# A minibinder on the strand and helices of a bacterial regulatory protein

The surface covered by the binder combined an exposed strand with a neighboring helical face rich in nonpolar side chains, bordered by polar loops. It belonged to a bacterial protein annotated as a regulator of RNA terminal phosphate cyclase domain-containing protein. All structures and binding changes described here were computational predictions, not experimental observations.

Target sequence: MKPIITFGFLGSTLDRAQGAERWSKWRPTVAMCQQEDLLISRLELLVEPKFAGLAKSVVADIAKVSPETQVVVHEFALKDPWDFQEVYERLYDFVRGYDFQAEKEDYLIHLTTGTHVAQICWFLLNEANFIPARLLQTSTSRSMTGFPHALRRSRSARWIS

Starting binder, 63 residues: RRRRIDDADASGDRNYAILTPREFLELMLARFDSSGSRRSRRQRRRLRRYLYFAIRQYFFIFD

Predicted complex (target, then binder):
């Protein structure tokens, strides 16, 4: 089985929590690494500079729940995270500079965190074949209500009619 | 290997999904219609436009 490499933005709101009670809160980036049937070998975590402190806490918590997961923090400065042109250009530059080894690694894009702009930009880059990845969504069990059962753990492929 | 922290189970029951492009677009449409966005009405309209652009690109390629 090829190692799984996942890209995702740190959730500045969703992943935010402090103190011991953070372990009672759903934090998508941490929870993604707690899935027993989804071993993430490397997490390429995009972090706006003002959330560097939160990133440190999340990385430390990931090391506690999944020591097998290497987390690589990428500083990702944005003037406006809701500006489609800026976000698309910065993500394009990131993926263009990334050394994809698709013969050796499987790639996922985590779409639960980040602004809706970032999520759509990830989608557009993936559909344009700049990223050889599948789309990963995480949620609590209540949030997954209504998904067809076949979709929860199935391998994702590009939609081919 | 991966360690569980029972008193800190953040996911509730370890849920995730690998989505097809169509499933992702359907999910985004459902969330957008029900979302109480903190963005202005103008920003929500721009987001809707880009979402519909993504939908058109998907259907153009696979229809």
């Amino acid at each position: 089985m090829k190692p799984i490499i996942t890209f995702g933005f740190l959730g500045s709101t969703l992943d935010r929590a402090q103190g011991a009670e953070r372990w009672s809160k759903w934090r998508p980036t941490v929870a993604m690494c707690q899935q027993e049937d989804l071993l993430i070998s490397r997490l390429e975590l995009l972090v706006e500079p003002k959330f560097a402190g939160l990133a440190k806490s999340v990385v430390a918590d990931i090391a506690k729940v999944s020591p097998e997961t290497q987390v690589v923090v990428h500083e990702f400065a944005l003037k406006d995270p809701w500006d489609f042109q800026e976000v698309y250009e910065r993500l394009y530059d990131f993926v263009r500079g990334y050394d994809f080894q698709a013969e050796k690694e499987d790639y996922l894009i985590h779409l639960t965190t980040g602004t809706h702009v970032a999520q759509i930009c990830w989608f557009l880059l993936n559909e344009a074949n700049f990223i050889p990845a599948r789309l990963l969504q995480t949620s609590t069990s209540r949030s997954m209500t209504g998904f067809p059962h076949a979709l929860r753990r199935s391998r994702s492929a590009r939609w081919i009619s | 290997r991966r360690r569980r922290i029972d008193d800190a189970d953040a996911s509730g029951d370890r849920n995730y999904a690998i989505l097809t492009p169509r499933e992702f677009l359907e999910l985004m449409l459902a969330r957008f219609d029900s979302s109480g966005s903190r963005r202005s009405r103008r920003q929500r309209r721009r987001l809707r436009r880009y979402l519909y652009f993504a939908i058109r690109q998907y259907f153009f390629i696979f229809d």

The binder laid its own strand along the target's and rested its second and third helices on the helical face. Each variant was made from the working design, the best so far, and compared with it. Changed residues always belong to the binder, and the partners they touch to the target.

## 1. D13->N, Y16->W, Q43->D

Loop residue D13 hydrogen-bonded to S141, and Q43 had no steady partner. Y16, on the strand, lay against Q35, D37, L38, L136 and T138 and hydrogen-bonded to D37. The variant ranked about level and was not adopted. The binder shifted and lost the S141 bond, but W16 kept all the tyrosine's contacts, plausibly because tryptophan also combines a flat ring with a hydrogen-bond donor.

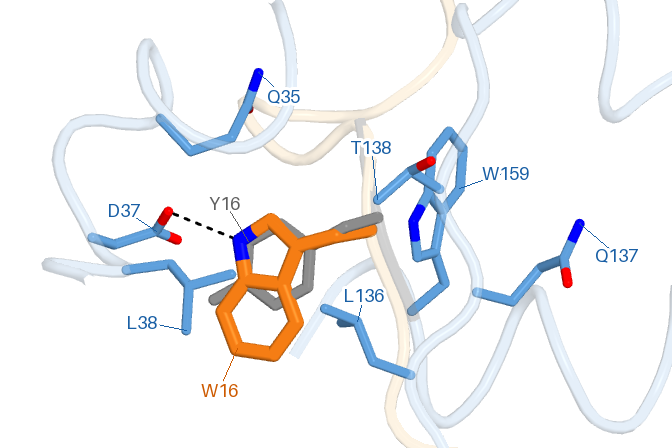
Y16->W beside target D37, L38 and L136, with the old side chain gray, the new one orange and target residues blue. Only one of the repeated predictions is pictured each time, with dashes for its possible hydrogen bonds; the text counts only contacts that most of the models share.

## 2. R3->L, L27->Y, R46->W

L27, in the second helix, rested on Q137 and F147. R46 only grazed W82, D83 and F84, and R3 had no stable contact. Predicted binding was weaker, and the model could not place the binder reliably. Crowding by the larger tyrosine was one possible cause.

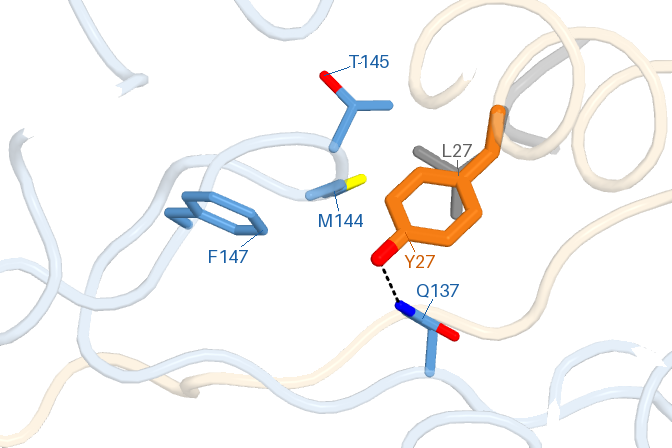
L27->Y near target Q137 and F147.

## 3. R4->D, L19->V, P21->H

L19 shared a backbone hydrogen bond with L135 and touched Q137, while P21 met F123 and E127 at the start of the second helix. R4 was free of the target. This variant was inferior by the score and had no dependable binding mode. Altering both residues may have disturbed the junction of strand and helix.

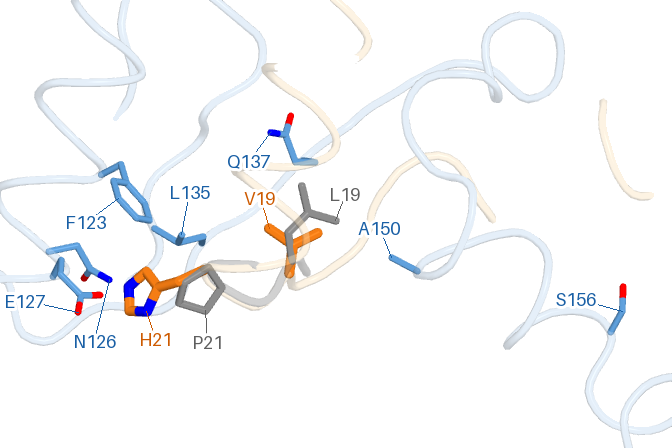
P21->H and L19->V with target F123, E127, L135 and Q137.

## 4. D13->P, L25->E, L27->Y

These changes replaced the partners of S141 (D13), F123 (L25), and Q137 and F147 (L27). They were expected to reduce affinity, and the arrangement of the complex became uncertain. Glutamate would be a poor neighbor for the F123 ring, although L27->Y had also appeared in an earlier losing variant.

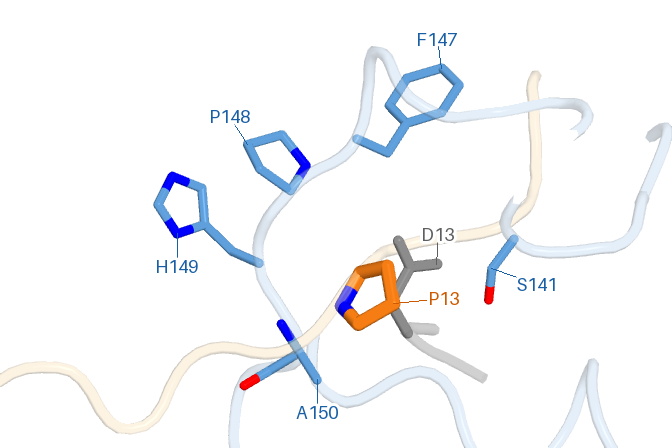
D13->P near target S141 and F147.

## 5. A17->Q, F24->Y, R39->E

A17 paired through its backbone with Q137, and loop residue R39 leaned on W82. F24, in the second helix, nestled among L111, Q119, F123 and L135. The variant ranked worse, without a trustworthy pose. The largely nonpolar pocket may have been unable to accommodate a tyrosine hydroxyl.

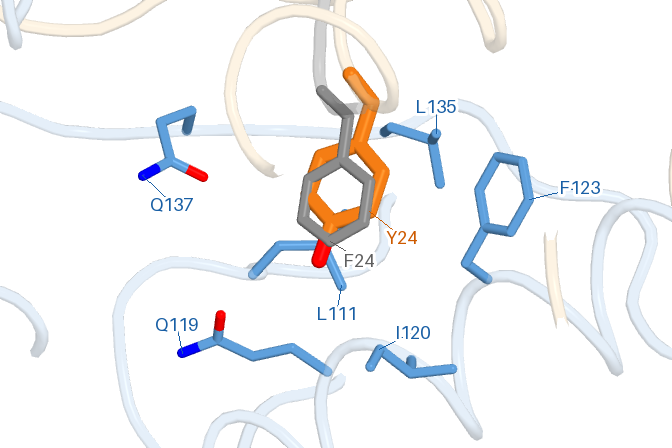
F24->Y among target L111, Q119, F123 and L135.

## 6. I5->L, Y50->A

Y50, in the third helix, lay on F84, and I5, in the first, made no lasting contact. Predicted binding was stronger, and this became the working design. A50 touched both F84 and I120, while L5 stayed clear. As the binder shifted, its F24 reached I120, its Q43 met W82, and its R39 hydrogen-bonded to H116. Removing the bulky ring probably let the helix settle closer, though neither change was tested alone.

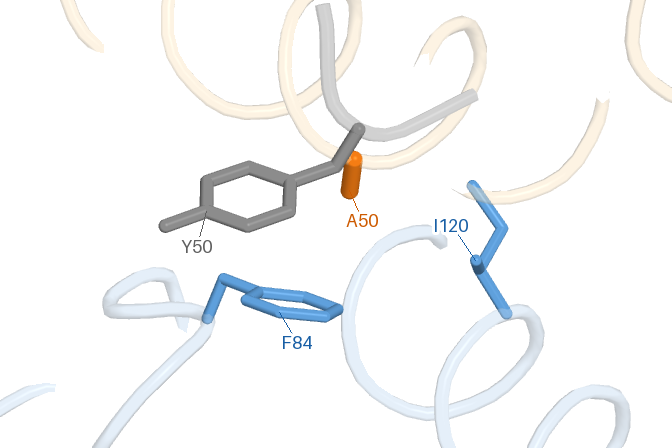
Y50->A facing target F84 and I120.

## 7. R14->A, I18->T, R42->M

R14 and R42 formed salt bridges with D37 and D80, respectively. I18, on the strand, pressed against L108, R134 and L136. The result was inferior by the score. Both bridges vanished, T18 only brushed the target, and the binder's F53 and Y58 slipped off L124 and E127. Lost charge pairing and thinner nonpolar packing may both have contributed.

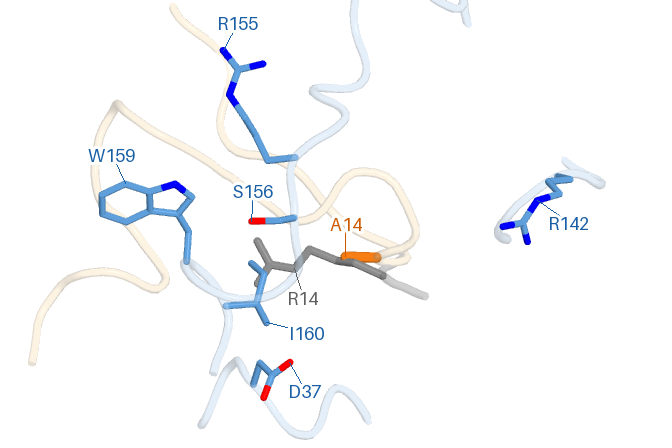
R14->A near target D37 and S156.

## 8. R2->Y, L47->N

L47, in the third helix, touched H116, whereas R2 had no regular partner. The variant ranked worse. Y2 found V65 and N47 stayed against H116, but the binder moved, losing contacts from its F24, R39 and Y58. A polar amide may have been ill suited to this partly covered position.

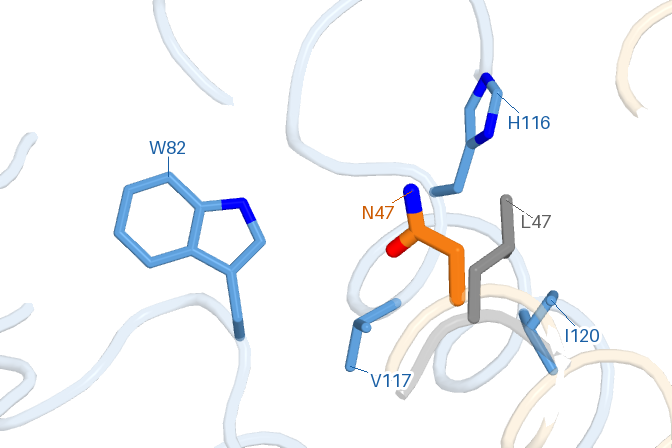
L47->N near target W82, H116 and I120.

## 9. Y16->W, L47->A, F62->L

Y16 held its site around D37, L38 and L136, L47 touched H116, and F62 was away from the interface. Together the changes were expected to enhance affinity, and all were carried forward. W16 kept the D37 hydrogen bond but left T138, A47 now met W82, and L62 remained unengaged. A smaller residue at 47 may have eased the helix into place, but its share of the gain was not isolated.

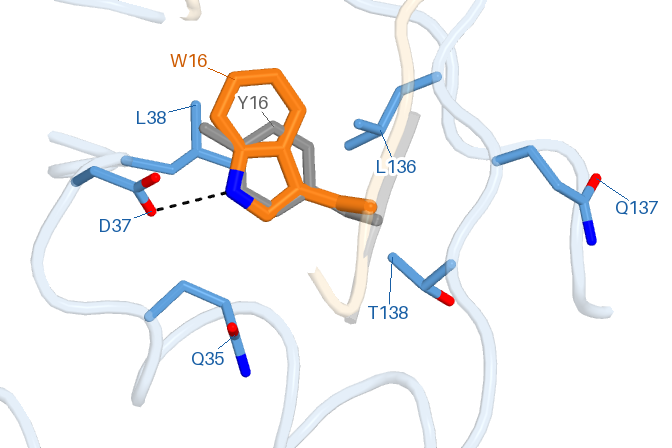
Y16->W beside target Q35, D37, L38 and L136.

## 10. M28->A, Y58->L

M28, in the second helix, spanned H116 and I120, while Y58, in the third, skimmed F123 and E127. Predicted binding was much weaker. L58 did settle on F123 and E127, but A28 lost hold of the target and the binder's L51 left I120. Alanine was probably too short to reach across from position 28.

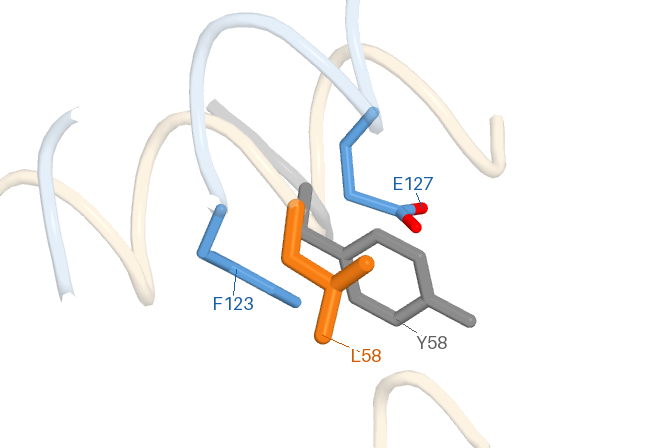
Y58->L beside target F123 and E127.

## 11. D9->Y, L19->E, L51->K

L19 adjoined L135 and Q137, L51 in the third helix covered I120, and D9 had no steady contact. The variant ranked far worse, and no reliable complex emerged. Putting charges in place of two interface leucines likely carried a heavy cost in shedding water.

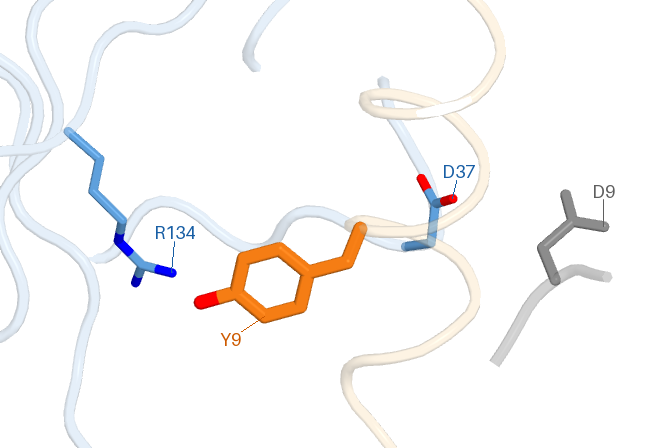
D9->Y near target D37 and R134, with the variant laid onto the earlier design's pose.

## 12. N15->Y, F24->V, A50->V

N15 made a backbone hydrogen bond with S139, F24 filled its pocket, and A50 faced F84 and I120. A large reduction in affinity was expected. Y15 added contacts along target residues 140–142 and with R153, and V50 kept its partners. However, V24 no longer reached Q119 or I120, and the binder's R39 and R42 lost their hold on W82, H116 and D80. The added loop contacts apparently could not offset these losses.

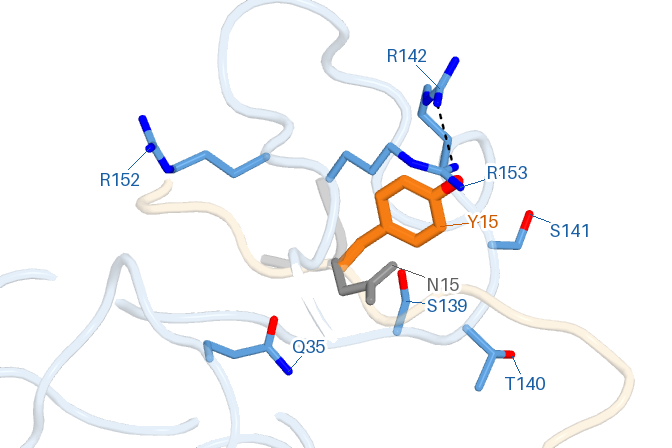
N15->Y near target S139, T140, S141 and R153.

## 13. A17->I, F24->H, Y58->F

A17 paired with Q137, F24 occupied the pocket beside F123, and Y58 lightly touched F123 and E127. The variant was far inferior by the score and could not be positioned with confidence. Like tyrosine before it, histidine may have been too polar for the pocket, though both were accompanied by a larger residue at 17.

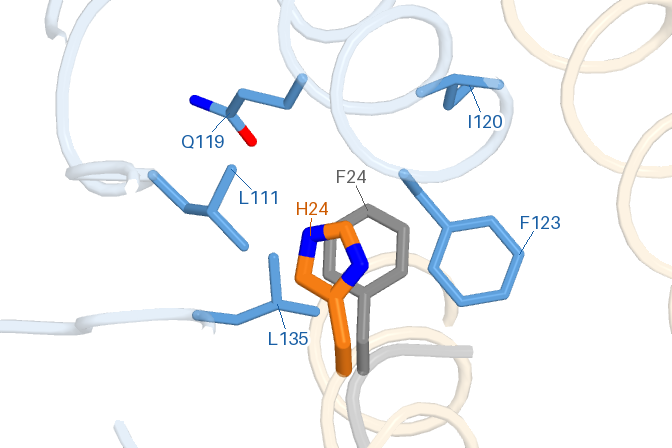
F24->H among target L111, I120, F123 and L135.

## 14. L5->R, F32->Y

L5 lay off the interface, and F32, late in the second helix, just reached H116. Predicted binding was essentially unchanged, so the working design stood. Neither new residue engaged the target steadily, consistent with how little the old ones had touched.

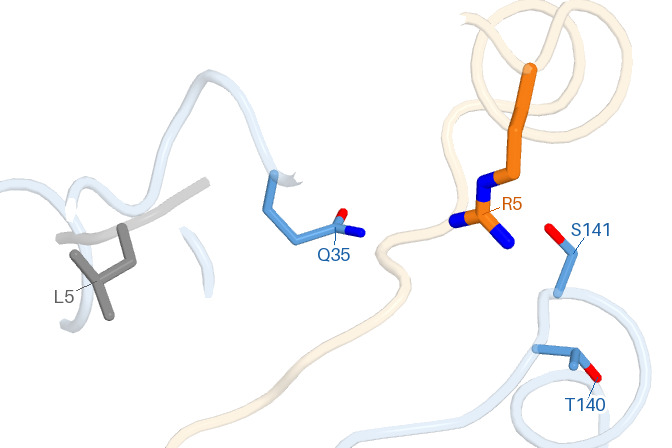
L5->R with target Q35, T140 and S141, the old binder laid onto the new pose.

## 15. M28->Q, Q43->H, A50->T

M28 contacted H116 and I120, Q43 rested on W82, and A50 met F84 and I120. The score showed no clear difference, and the changes were dropped. H43 and T50 kept those partners, while Q28 only grazed Q119. The binder's R46 gained a hydrogen bond to the W82 backbone and its R42 lost the D80 bridge, so gains and losses may have balanced.

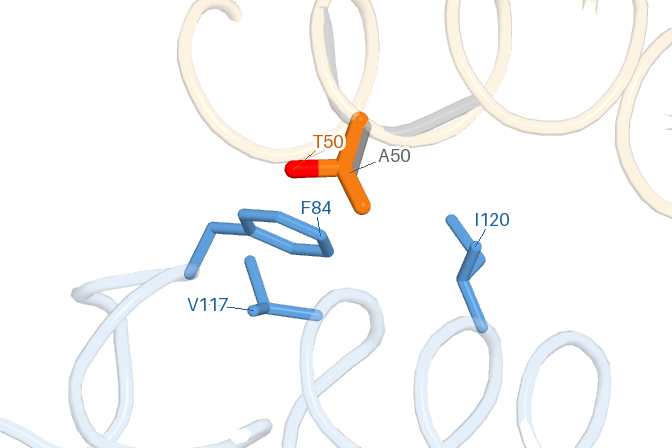
A50->T near target F84, V117 and I120, the old binder laid onto the new pose.

## 16. L19->Y, R46->F, A47->M

L19 lay along L135 and Q137. R46 by now formed a salt bridge with D80 and, like A47, touched W82. Predicted binding became far weaker, with no well-defined pose. Lost charge pairing and added bulk at 19 and 47 were all plausible causes.

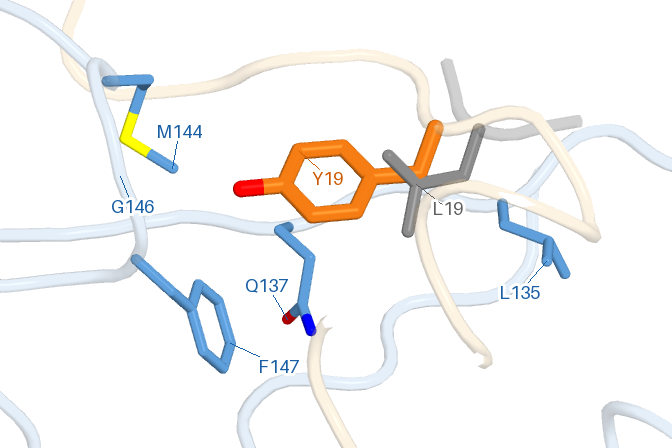
L19->Y near target L135, Q137 and F147.

## 17. R14->V, A17->N, R31->Y

R14 paired with the charge of D37, A17 with the backbone of Q137, and R31, in the second helix, hydrogen-bonded to Q119. The variant ranked worse. N17 preserved the backbone bond, while V14 and Y31 rested on Q35 and H116, respectively. Simple packing seemed a poor exchange for the arginines' polar bonds.

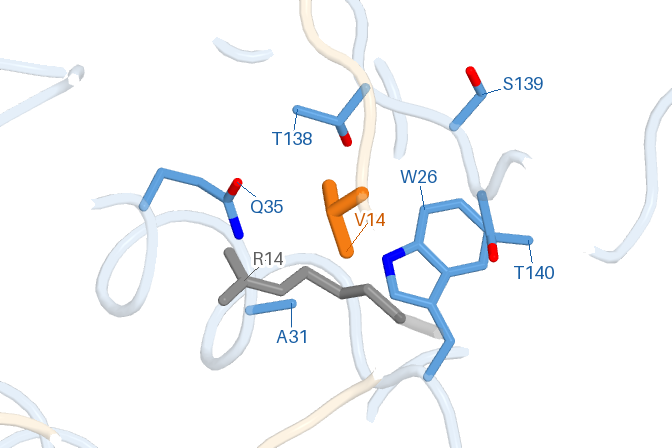
R14->V near target Q35 and T138, the old binder laid onto the new pose.

## 18. M28->K, F32->I, Q43->D

M28 lay across H116 and I120, F32 made slight contact with H116, and Q43 touched W82. The changes were expected to enhance affinity greatly and were kept. K28 hydrogen-bonded to H116 and Q119, I32 packed against H116, and D43 stayed on W82. The binder's R46 bonded to the W82 backbone, although its R39 and R42 lost their links to H116 and D80. Lysine plausibly offered both reach and a donor tip, unlike alanine and more effectively than glutamine, but no variant isolated it.

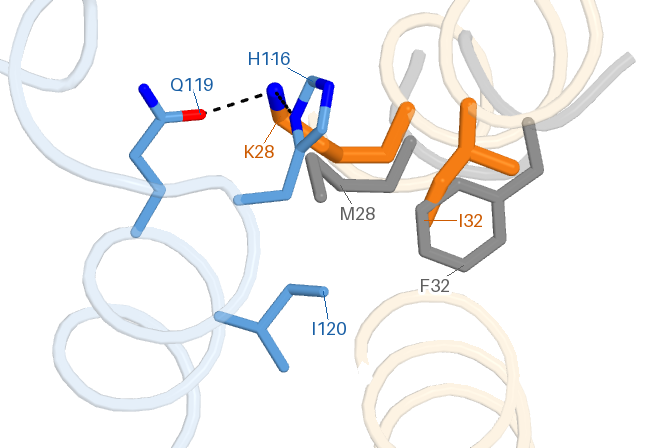
M28->K and F32->I beside target H116, Q119 and I120.

## What the target wants from a binder

The best design combined I5->L, Y16->W, M28->K, F32->I, Q43->D, L47->A, Y50->A and F62->L. It ranked far better than the start, and its interface was predicted with confidence.

Final binder: RRRRLDDADASGDRNWAILTPREFLELKLARIDSSGSRRSRRDRRRARRALYFAIRQYFFILD

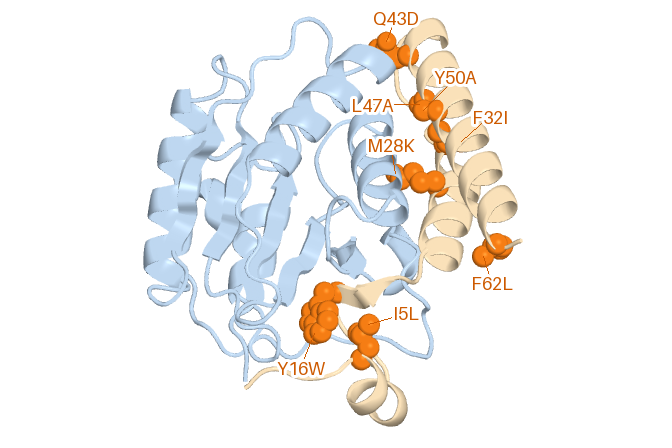
The final complex, with the target pale blue, the binder pale orange and side chains that differ from the start as orange spheres.

The predictions favor a binder whose residues 15, 17 and 19 pair through the backbone with target S139, Q137 and L135. Around this strand they favor arginine at 14 for target D37, an aromatic donor at 16, alanine at 17, and nonpolar side chains at 18 and 19.

On the target's helices, they favor binder F24 in the pocket, P21 and L25 against target F123, and L51 over target I120. Small residues at binder positions 47 and 50 appear to allow a close approach. At the polar rim, the preferred binder has K28 and I32 by target H116, and R46 paired with target D80.

Because changes came in groups, each preference is an inference. The predictions argue against charges replacing interface leucines, a smaller or more polar residue at 24, shortening position 28 to alanine, and giving up the salt bridge to target D37.